The starting design is a nanobody modelled against a head decoration protein, with CDR1 and CDR2 lying across the target's strands and the framework resting on a neighbouring loop.

Target sequence: MAIKKNVVLASTGATAGYHVIGNVSIDVLSGTTVASINSYVSEETHKAGKQALQLSASIAVEGVPEENEGAVSYIHRRLIEAKPADDKPVAGQPTLYNALDRYMLAGGVIVA

Starting nanobody: QVQLVESGGGMVQPGGSLRLSCAASGFDFSHSWLHWVRRAPGKGPEWVSTILASLNFISYADSVEGRFTISRDNAKNTLYLQMNSLKPEDTALYYCAKDKWRGDERPSDYWGQGTQVTVSS

The two are predicted to dock like this:
Amino acid sequence: MAIKKNVVLASTGATAGYHVIGNVSIDVLSGTTVASINSYVSEETHKAGKQALQLSASIAVEGVPEENEGAVSYIHRRLIEAKPADDKPVAGQPTLYNALDRYMLAGGVIVA
Amino acid sequence: QVQLVESGGGMVQPGGSLRLSCAASGFDFSHSWLHWVRRAPGKGPEWVSTILASLNFISYADSVEGRFTISRDNAKNTLYLQMNSLKPEDTALYYCAKDKWRGDERPSDYWGQGTQVTVSS
């Protein structure tokens, strides 16, 4: 299971099209789920065993899996959610997610 | 009662280092989002770094990545910011903050009083 979306990686300017979840960690007390993400040029480069363009990037989502939902299914579902229309910094207030784009994979396609 | 008390600020020459501390109490330290935020003279607040200790999540603003290191001591309920290679543009009042979750653009309801960092020749 992976997410297909073309993303220009800020660290290199390279385009990654295939994003694989490595780890999923859940903290019930904070209500947070974090995924590590390895980003590859394409599904072909991943299947061929080529090196990821970016290893172990972390994305955090607010929430935890639902009662009958697996953690892997949950995080794939949450990562592709569209960015909320009002998810912009308010003038004079800090934004707490700028260093890790929560919506990097928004609108992506979950693939088997 | 949530309390956050910053310390370790001071005056330093460009290229110098400082280590800020934030003593925290009144909440579950390792399971809370904690942040360093700074406010330069005449400017609004700027996010610097974030940690969620329970999940080993750490993140930095582009302007400080590679120079600043966030860390914590869960036994002492203390958050740290190691600042190396300081520049005049790092001059600011530095706060630690507690926020409910990172994807919300709300300012933290809990801020310390701040500790002043001044970088000048």
């Amino acid at each position: 299971m992976a997410i297909k979306k073309n993303v220009v990686l800020a660290s290199t300017g390279a385009t990654a099209g295939y994003h694989v979840i490595g780890n999923v960690s859940i903290d019930v007390l904070s209500g947070t789920t974090v995924a590590s993400i390895n980003s590859y040029v394409s599904e072909e480069t991943h299947k061929a065993g080529k090196q990821a363009l970016q290893l172990s990037a972390s994305i955090a989502v607010e929430g935890v899996p639902e009662e009958n939902e697996g953690a892997v299914s949950y995080i794939h579902r949450r990562l592709i959610e569209a960015k909320p229309a009002d998810d912009k910094p308010v003038a004079g207030q800090p934004t707490l997610y700028n260093a890790l784009d929560r919506y990097m994979l928004a609108g992506g396609v979950i693939v088997a | 009662q949530v309390q956050l008390v910053e310390s370790g600020g001071g005056m330093v020459q460009p290229g110098g280092s400082l280590r800020l501390s934030c003593a925290a109490s009144g909440f579950d330290f390792s399971h809370s989002w904690l942040h360093w935020v700074r406010r330069a003279p005449g400017k609004g607040p700027e996010w610097v770094s974030t940690i969620l200790a329970s999940l080993n999540f750490i993140s930095y603003a582009d302007s400080v990545e590679g120079r600043f290191t966030i860390s914590r001591d869960n036994a002492k309920n203390t958050l740290y910011l190691q600042m190396n290679s300081l520049k005049p543009e790092d001059t600011a009042l530095y706060y630690c903050a507690k926020d409910k979750w990172r994807g919300d653009e709300r300012p933290s309801d809990y801020w310390g009083q701040g500790t002043q960092v001044t970088v000048s020749s």

Residues are numbered sequentially along each chain, not by an antibody scheme. Every structure and binding outcome here comes from computation, not experiment.

The binder's H31 and S54 hydrogen bond to target D27, and its W33 to target T32. Nearby, L52, L55 and F57 of CDR2 cover the strand surface. Framework residues V37, P45 and W47 gather around target P94, while binder H35 meets target L96. From CDR3, W101 reaches target E62 and P107 reaches target Q93. Each variant is built on the best design so far, called the current lead, and compared with it.

## H31→R, S59→A and R106→P

Binder H31 bonds to target D27 and lies against L29, whereas binder S59 only grazes target A99 and L100, and R106 in CDR3 has no steady partner. With all three mutated, computed binding goes down sharply, and the model cannot place the nanobody reliably. Losing the histidine's contacts is a plausible cause, but the mutations cannot be separated here.

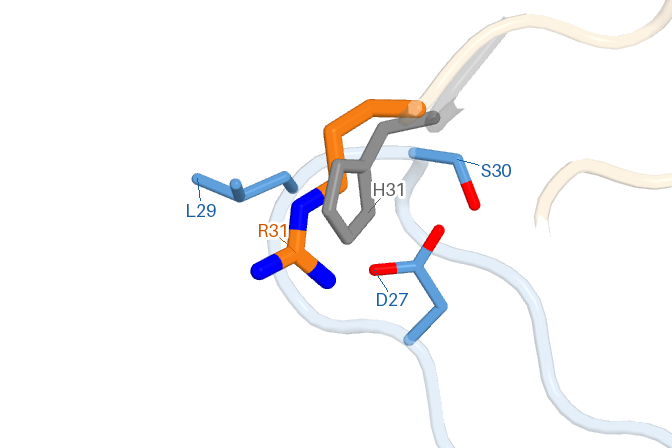
H31→R laid onto the earlier pose, with the old side chain gray, the new one orange and target D27, L29 and S30 blue. Throughout, dashed lines are the polar contacts of just the one model drawn; only those that persist from model to model count as bonds in the text.

## D28→M

In CDR1, D28 just brushes target L29. Predicted affinity is about the same with methionine. The new side chain settles against L29 and the pose shifts, but the added nonpolar contact brings no evident benefit, so the starting design remains the current lead.

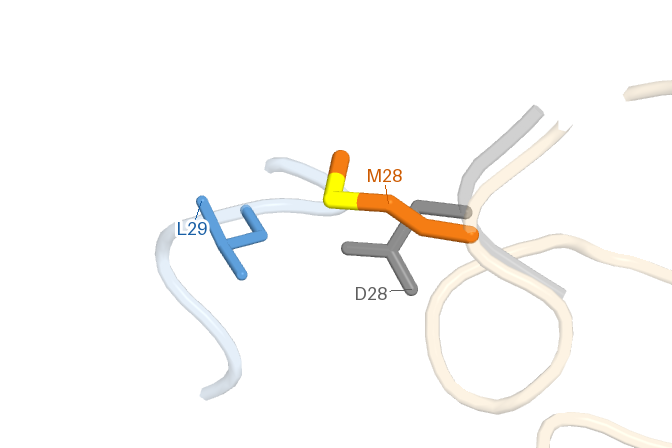
D28→M beside target L29.

## S108→I

S108 sits in CDR3 without a lasting target contact. When it becomes isoleucine, computed binding goes up, and this variant is now the current lead.

I108 lies against target P94 and L96, and its backbone hydrogen bonds to target Q93. The pose shifts, and binder W101 gains contact with target V61. The branched hydrocarbon probably suits the loop's nonpolar patch better than a small hydroxyl does.

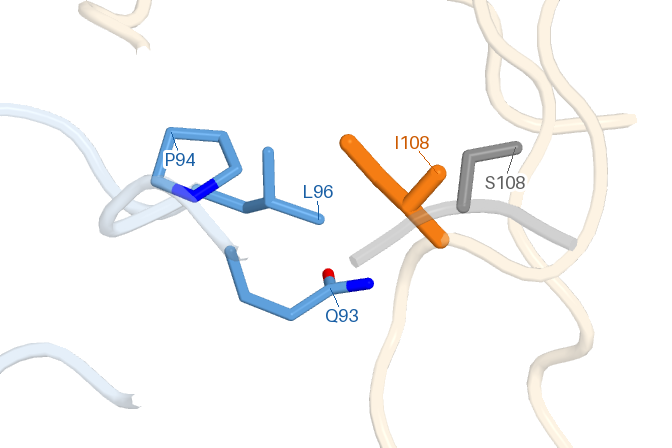
S108→I with target Q93, P94 and L96.

## W101→F

W101 in CDR3 rests on target V61 and E62 and hydrogen bonds to the latter. Phenylalanine leaves computed binding essentially unchanged. It still touches E62, without the hydrogen bond or the V61 contact, which suggests that a smaller aromatic ring is enough here. The current lead keeps tryptophan.

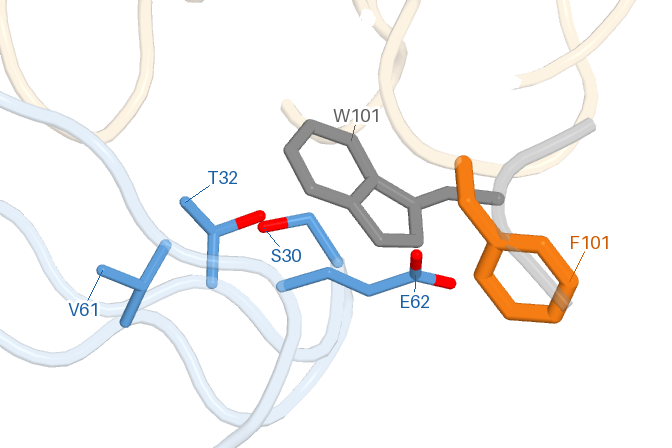
W101→F among target S30, T32, V61 and E62.

## S54→T

S54 of CDR2 fits against target D27 and hydrogen bonds to it. With threonine, predicted affinity is lower. The hydrogen bond survives but the close packing does not, so the extra methyl group may prevent a snug approach to the aspartate.

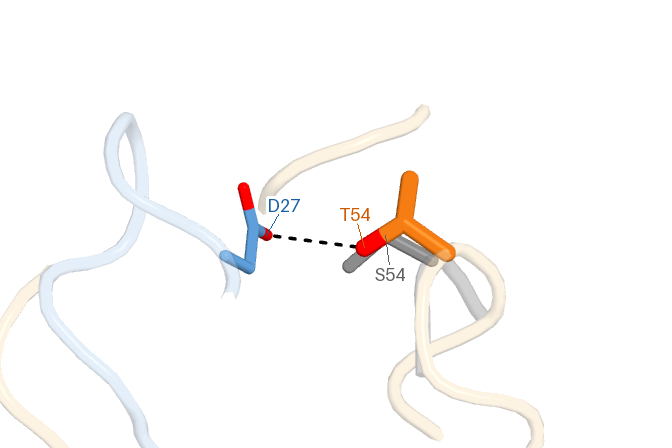
S54→T next to target D27.

## G103→P

G103 in CDR3 makes only glancing contact with target E62. By the model, the proline variant is about as likely to bind, and it is not carried forward. Contact with E62 stays marginal, and the loop apparently accepts a stiffer backbone without profiting from it.

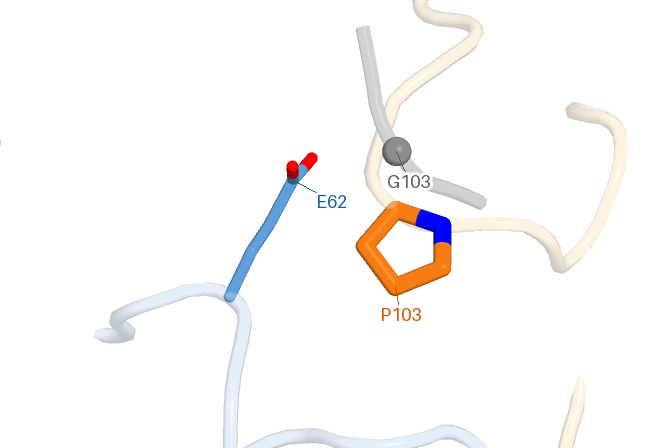
G103→P near target E62.

## I108→D

Binder I108 lies on target P94 and L96, with its backbone bonded to Q93. Computed binding goes down when aspartate replaces it. D108 holds no steady contact, and binder W101 loses target V61. As with the original serine, a short polar side chain seems a poor match for this nonpolar patch.

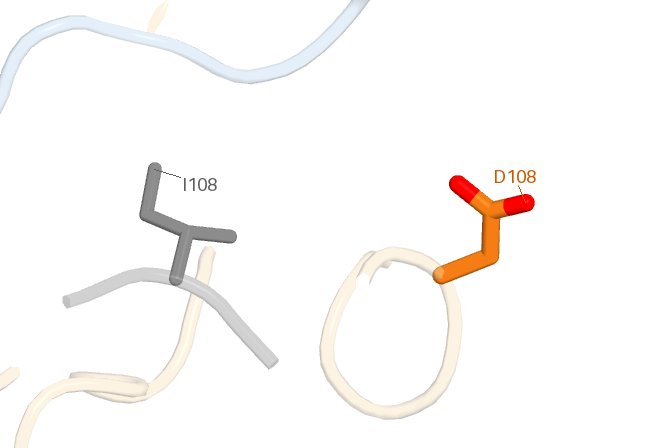
I108→D, with the old binder laid onto the new pose and no target residue close enough to draw.

## T50→G, R102→Y and G103→K

T50 in CDR2 has no stable partner on the target, while R102 and G103 in CDR3 skim target E62. Together the mutations make no appreciable difference to predicted affinity, and none is kept. Y102 and K103 both form backbone hydrogen bonds to E62. These added contacts do not explain the flat result, though gains and costs could be cancelling.

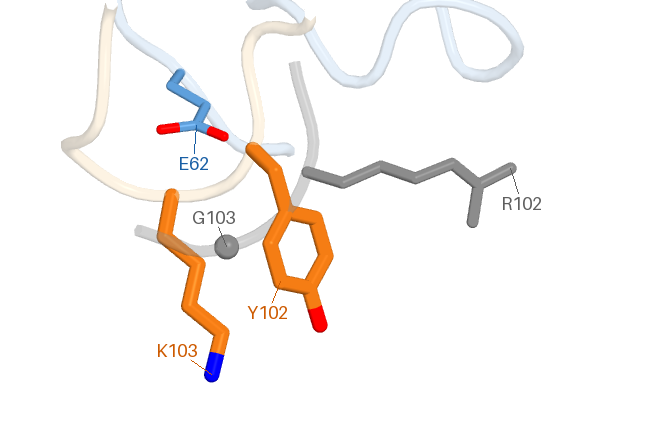
R102→Y and G103→K with target E62.

## H31→L

This mutation replaces the CDR1 histidine that bonds to target D27 and leans on L29. The variant is far less likely to bind, by the model, and no dependable pose emerges. Leucine offers similar bulk but no side-chain hydrogen bond, so nonpolar contact alone appears insufficient beside the aspartate.

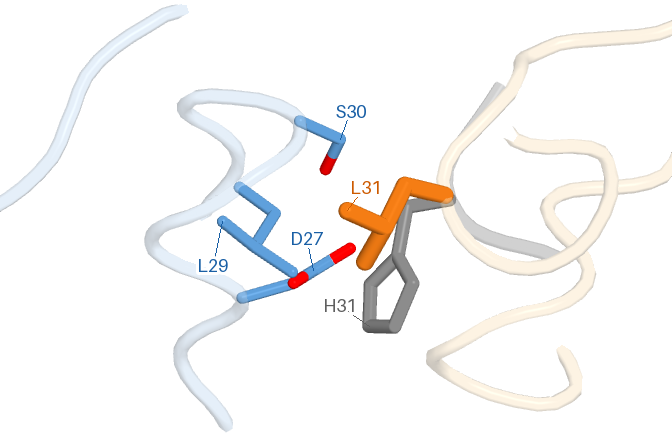
H31→L laid onto the earlier pose, with target D27, L29 and S30.

## P107→S

In the current lead, P107 of CDR3 has no persistent target contact. Computed binding holds level with serine, which only just reaches target Q93. The proline ring seems dispensable in this setting, but the exchange gains nothing and is not retained.

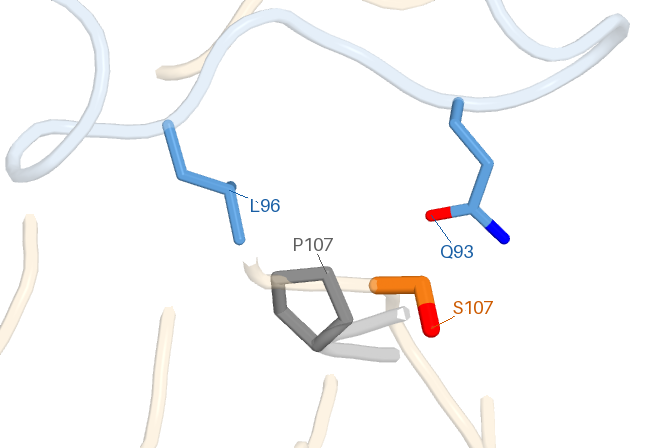
P107→S near target Q93 and L96.

## S54→H

Here an imidazole ring replaces the hydroxyl of binder S54, which bonds to target D27. Predicted affinity is much lower, and the binding pose becomes uncertain. Taken with threonine, this suggests a tight space: both replacements can hydrogen bond, yet the larger one costs more.

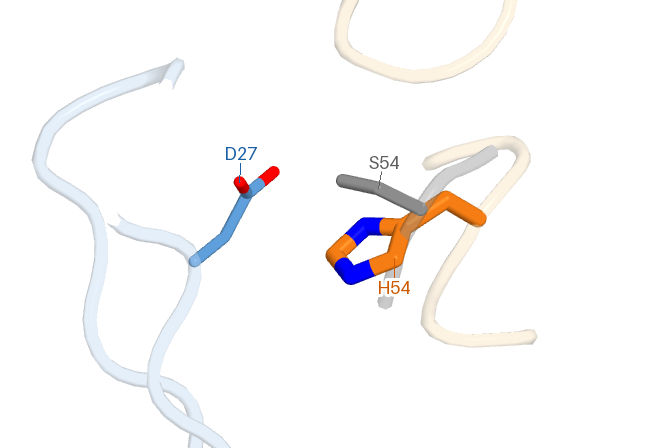
S54→H beside target D27.

## W33→Y, F57→N and P107→W

Binder W33 bonds to target T32 and covers A60, binder F57 lies over target V34, S58 and A60, and P107 in CDR3 lacks a steady contact. Computed binding goes down steeply for the combination, leaving no trustworthy pose. Shrinking two aromatic residues may strip packing from the strands, though the new tryptophan could also interfere. No single mutation can be blamed.

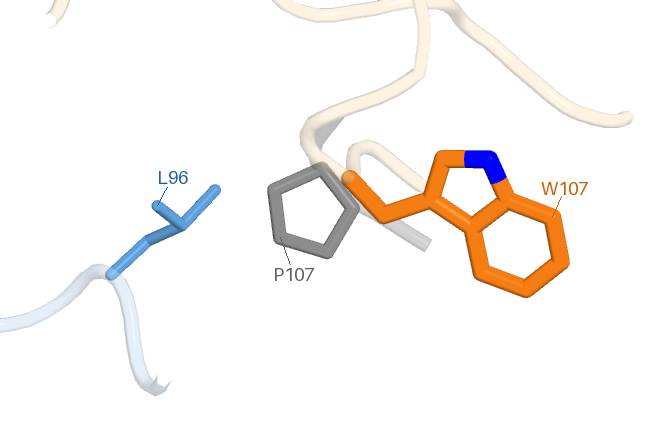
P107→W laid onto the earlier pose, near target L96.

## L55→G

L55 in CDR2 spans target S25, I26, D27, T32 and V34. Reduced to glycine, it leaves a nanobody that the model finds much less likely to bind and cannot dock with confidence. The likely cost is the loss of a side chain that bridges neighbouring strands, perhaps compounded by a looser backbone.

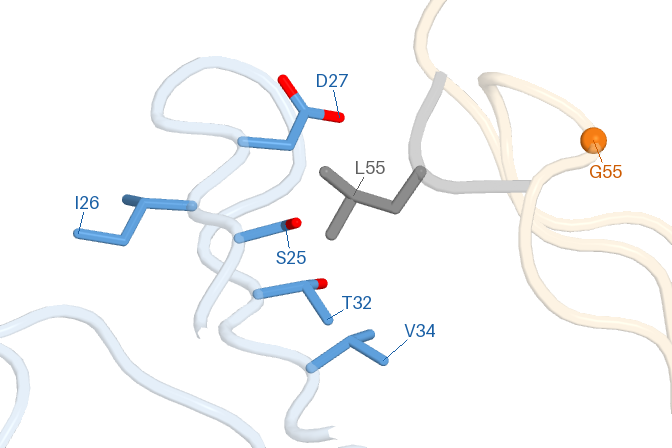
L55→G laid onto the earlier pose, over target S25, I26, D27, T32 and V34.

## D99→S

D99, at the start of CDR3, lightly touches target L96. Predicted affinity is higher with serine, and the variant becomes the current lead, carrying I108 with it. S99 has no steady target contact, so direct contacts do not explain the gain. Removing a charge near a nonpolar surface may help, as may a change in how CDR3 sits.

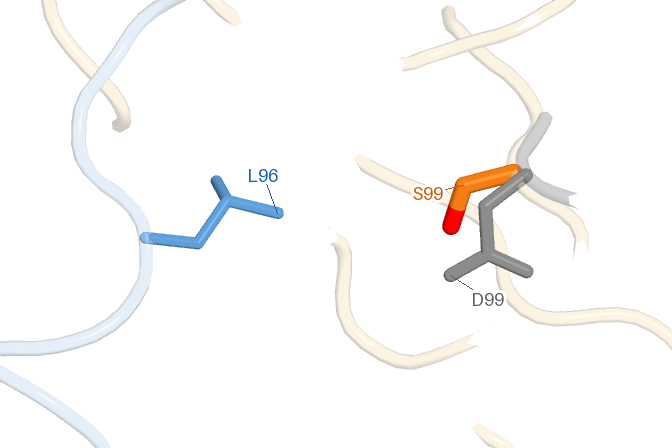
D99→S near target L96.

## L55→S

A small polar residue now takes the place of binder L55, which covers target S25 to D27, T32 and V34. Computed binding goes down by a wide margin, and no convincing pose is found. Since serine fares like glycine without being as flexible, the missing hydrophobic bulk is the likelier explanation for both.

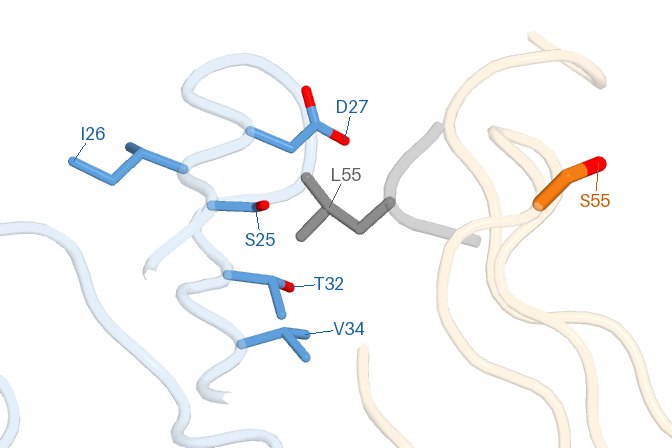
L55→S laid onto the earlier pose, with target S25, I26, D27, T32 and V34.

## H31→I

Isoleucine replaces binder H31 at its contact with target D27 and L29. Predicted affinity is far lower, with no reliable placement of the nanobody. Neither isoleucine nor leucine can bond to D27 through its side chain, and the variant containing the long, polar arginine also fares badly. A compact, flat hydrogen-bonding group may be what fits.

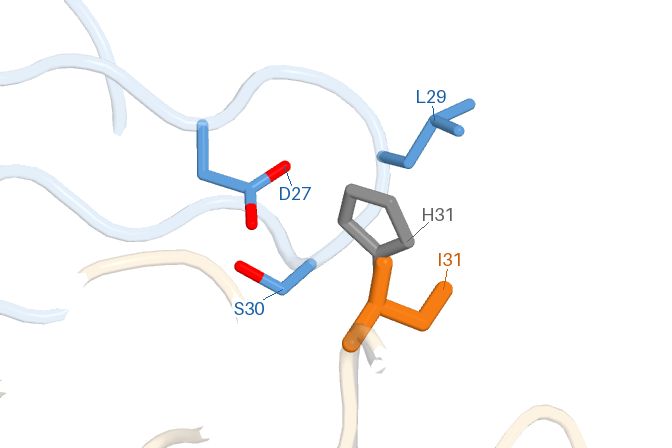
H31→I laid onto the earlier pose, beside target D27, L29 and S30.

## E105→R, R106→L and P107→V

In the current lead's CDR3, E105 grazes target Y103, R106 forms a salt bridge with target E62, and P107 rests on target Q93. With all three replaced, computed binding goes up, making this the current lead.

R105 forms a salt bridge with target D87, lies along K88 and hydrogen bonds to that lysine's backbone. L106 gives up the E62 bridge and meets target L96, while V107 meets target V90. Binder D104 gains a salt bridge with target R102, although it also comes near the like charge of target E81. Binder I108 adds packing against target Q93, and both it and binder W111 lose target P94.

The stretch appears to match the target loop's mix of charged and nonpolar surfaces better, but the credit belongs to the three mutations as a group.

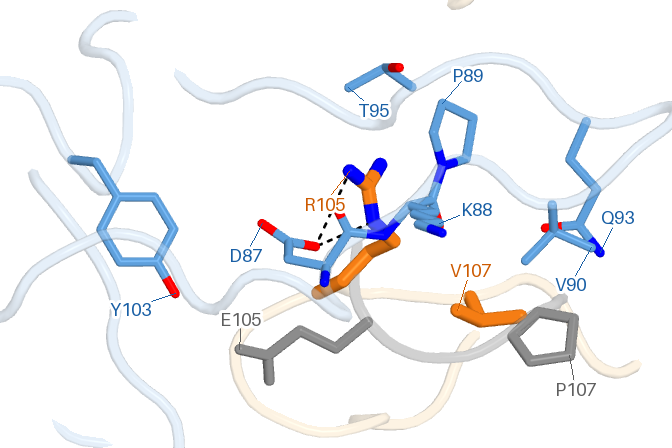
E105→R and P107→V with target residues including D87, K88, V90, Q93 and Y103.

## F57→R

F57 of CDR2 now lies against target V34, S58 and N98. The arginine variant is less likely to bind, by the model, even though R57 keeps V34 and hydrogen bonds to target N23, S25 and S58.

Contacts also change elsewhere. Binder W33 and T50 gain target Y97 and binder I108 regains target P94, while binder W47, L55 and V107 lose target P94, T32 and V90, respectively. The new hydrogen bonds, which must compete with water, probably fail to repay the lost ring and disturbed packing.

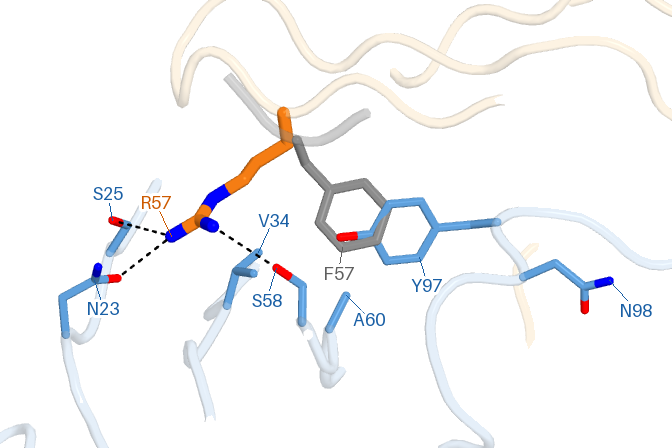
F57→R with target residues including N23, S25, V34, S58 and N98.

## The resulting design and what the target favors

The best design overall carries D99→S, E105→R, R106→L, P107→V and S108→I, all in CDR3. Its predicted affinity is far higher than that of the start, and its interface is modelled with confidence.

Final nanobody: QVQLVESGGGMVQPGGSLRLSCAASGFDFSHSWLHWVRRAPGKGPEWVSTILASLNFISYADSVEGRFTISRDNAKNTLYLQMNSLKPEDTALYYCAKSKWRGDRLVIDYWGQGTQVTVSS

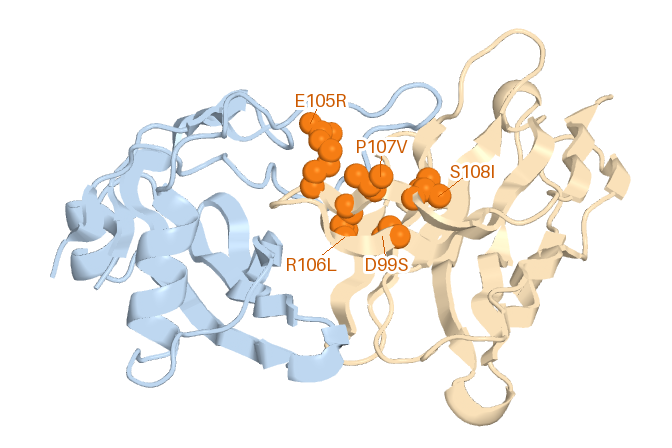
The final complex, with the target pale blue, the binder pale orange and side chains that differ from the start as orange spheres.

On the target's strands, the predictions favor a close fit around D27: histidine at binder position 31, a small serine at 54 and a hydrophobic leucine at 55. Aromatic residues at 33 and 57 complete this face, although W33 is never varied alone. Framework residues V37, P45 and W47 hold target P94, but their importance is untested.

Against the target's long loop, the predictions favor a nonpolar residue at binder position 108 and serine over aspartate at 99. They also favor R105, L106 and V107 as a set, placing a positive charge by target D87 and hydrocarbon by L96 and V90. Binder positions 28 and 101 to 103 tolerate the replacements tried.

The changes to avoid, by the model, are aliphatic residues at 31, added bulk at 54, a shortened side chain at 55, arginine at 57 and aspartate at 108. Extra hydrogen bonds alone are no assurance of higher predicted affinity.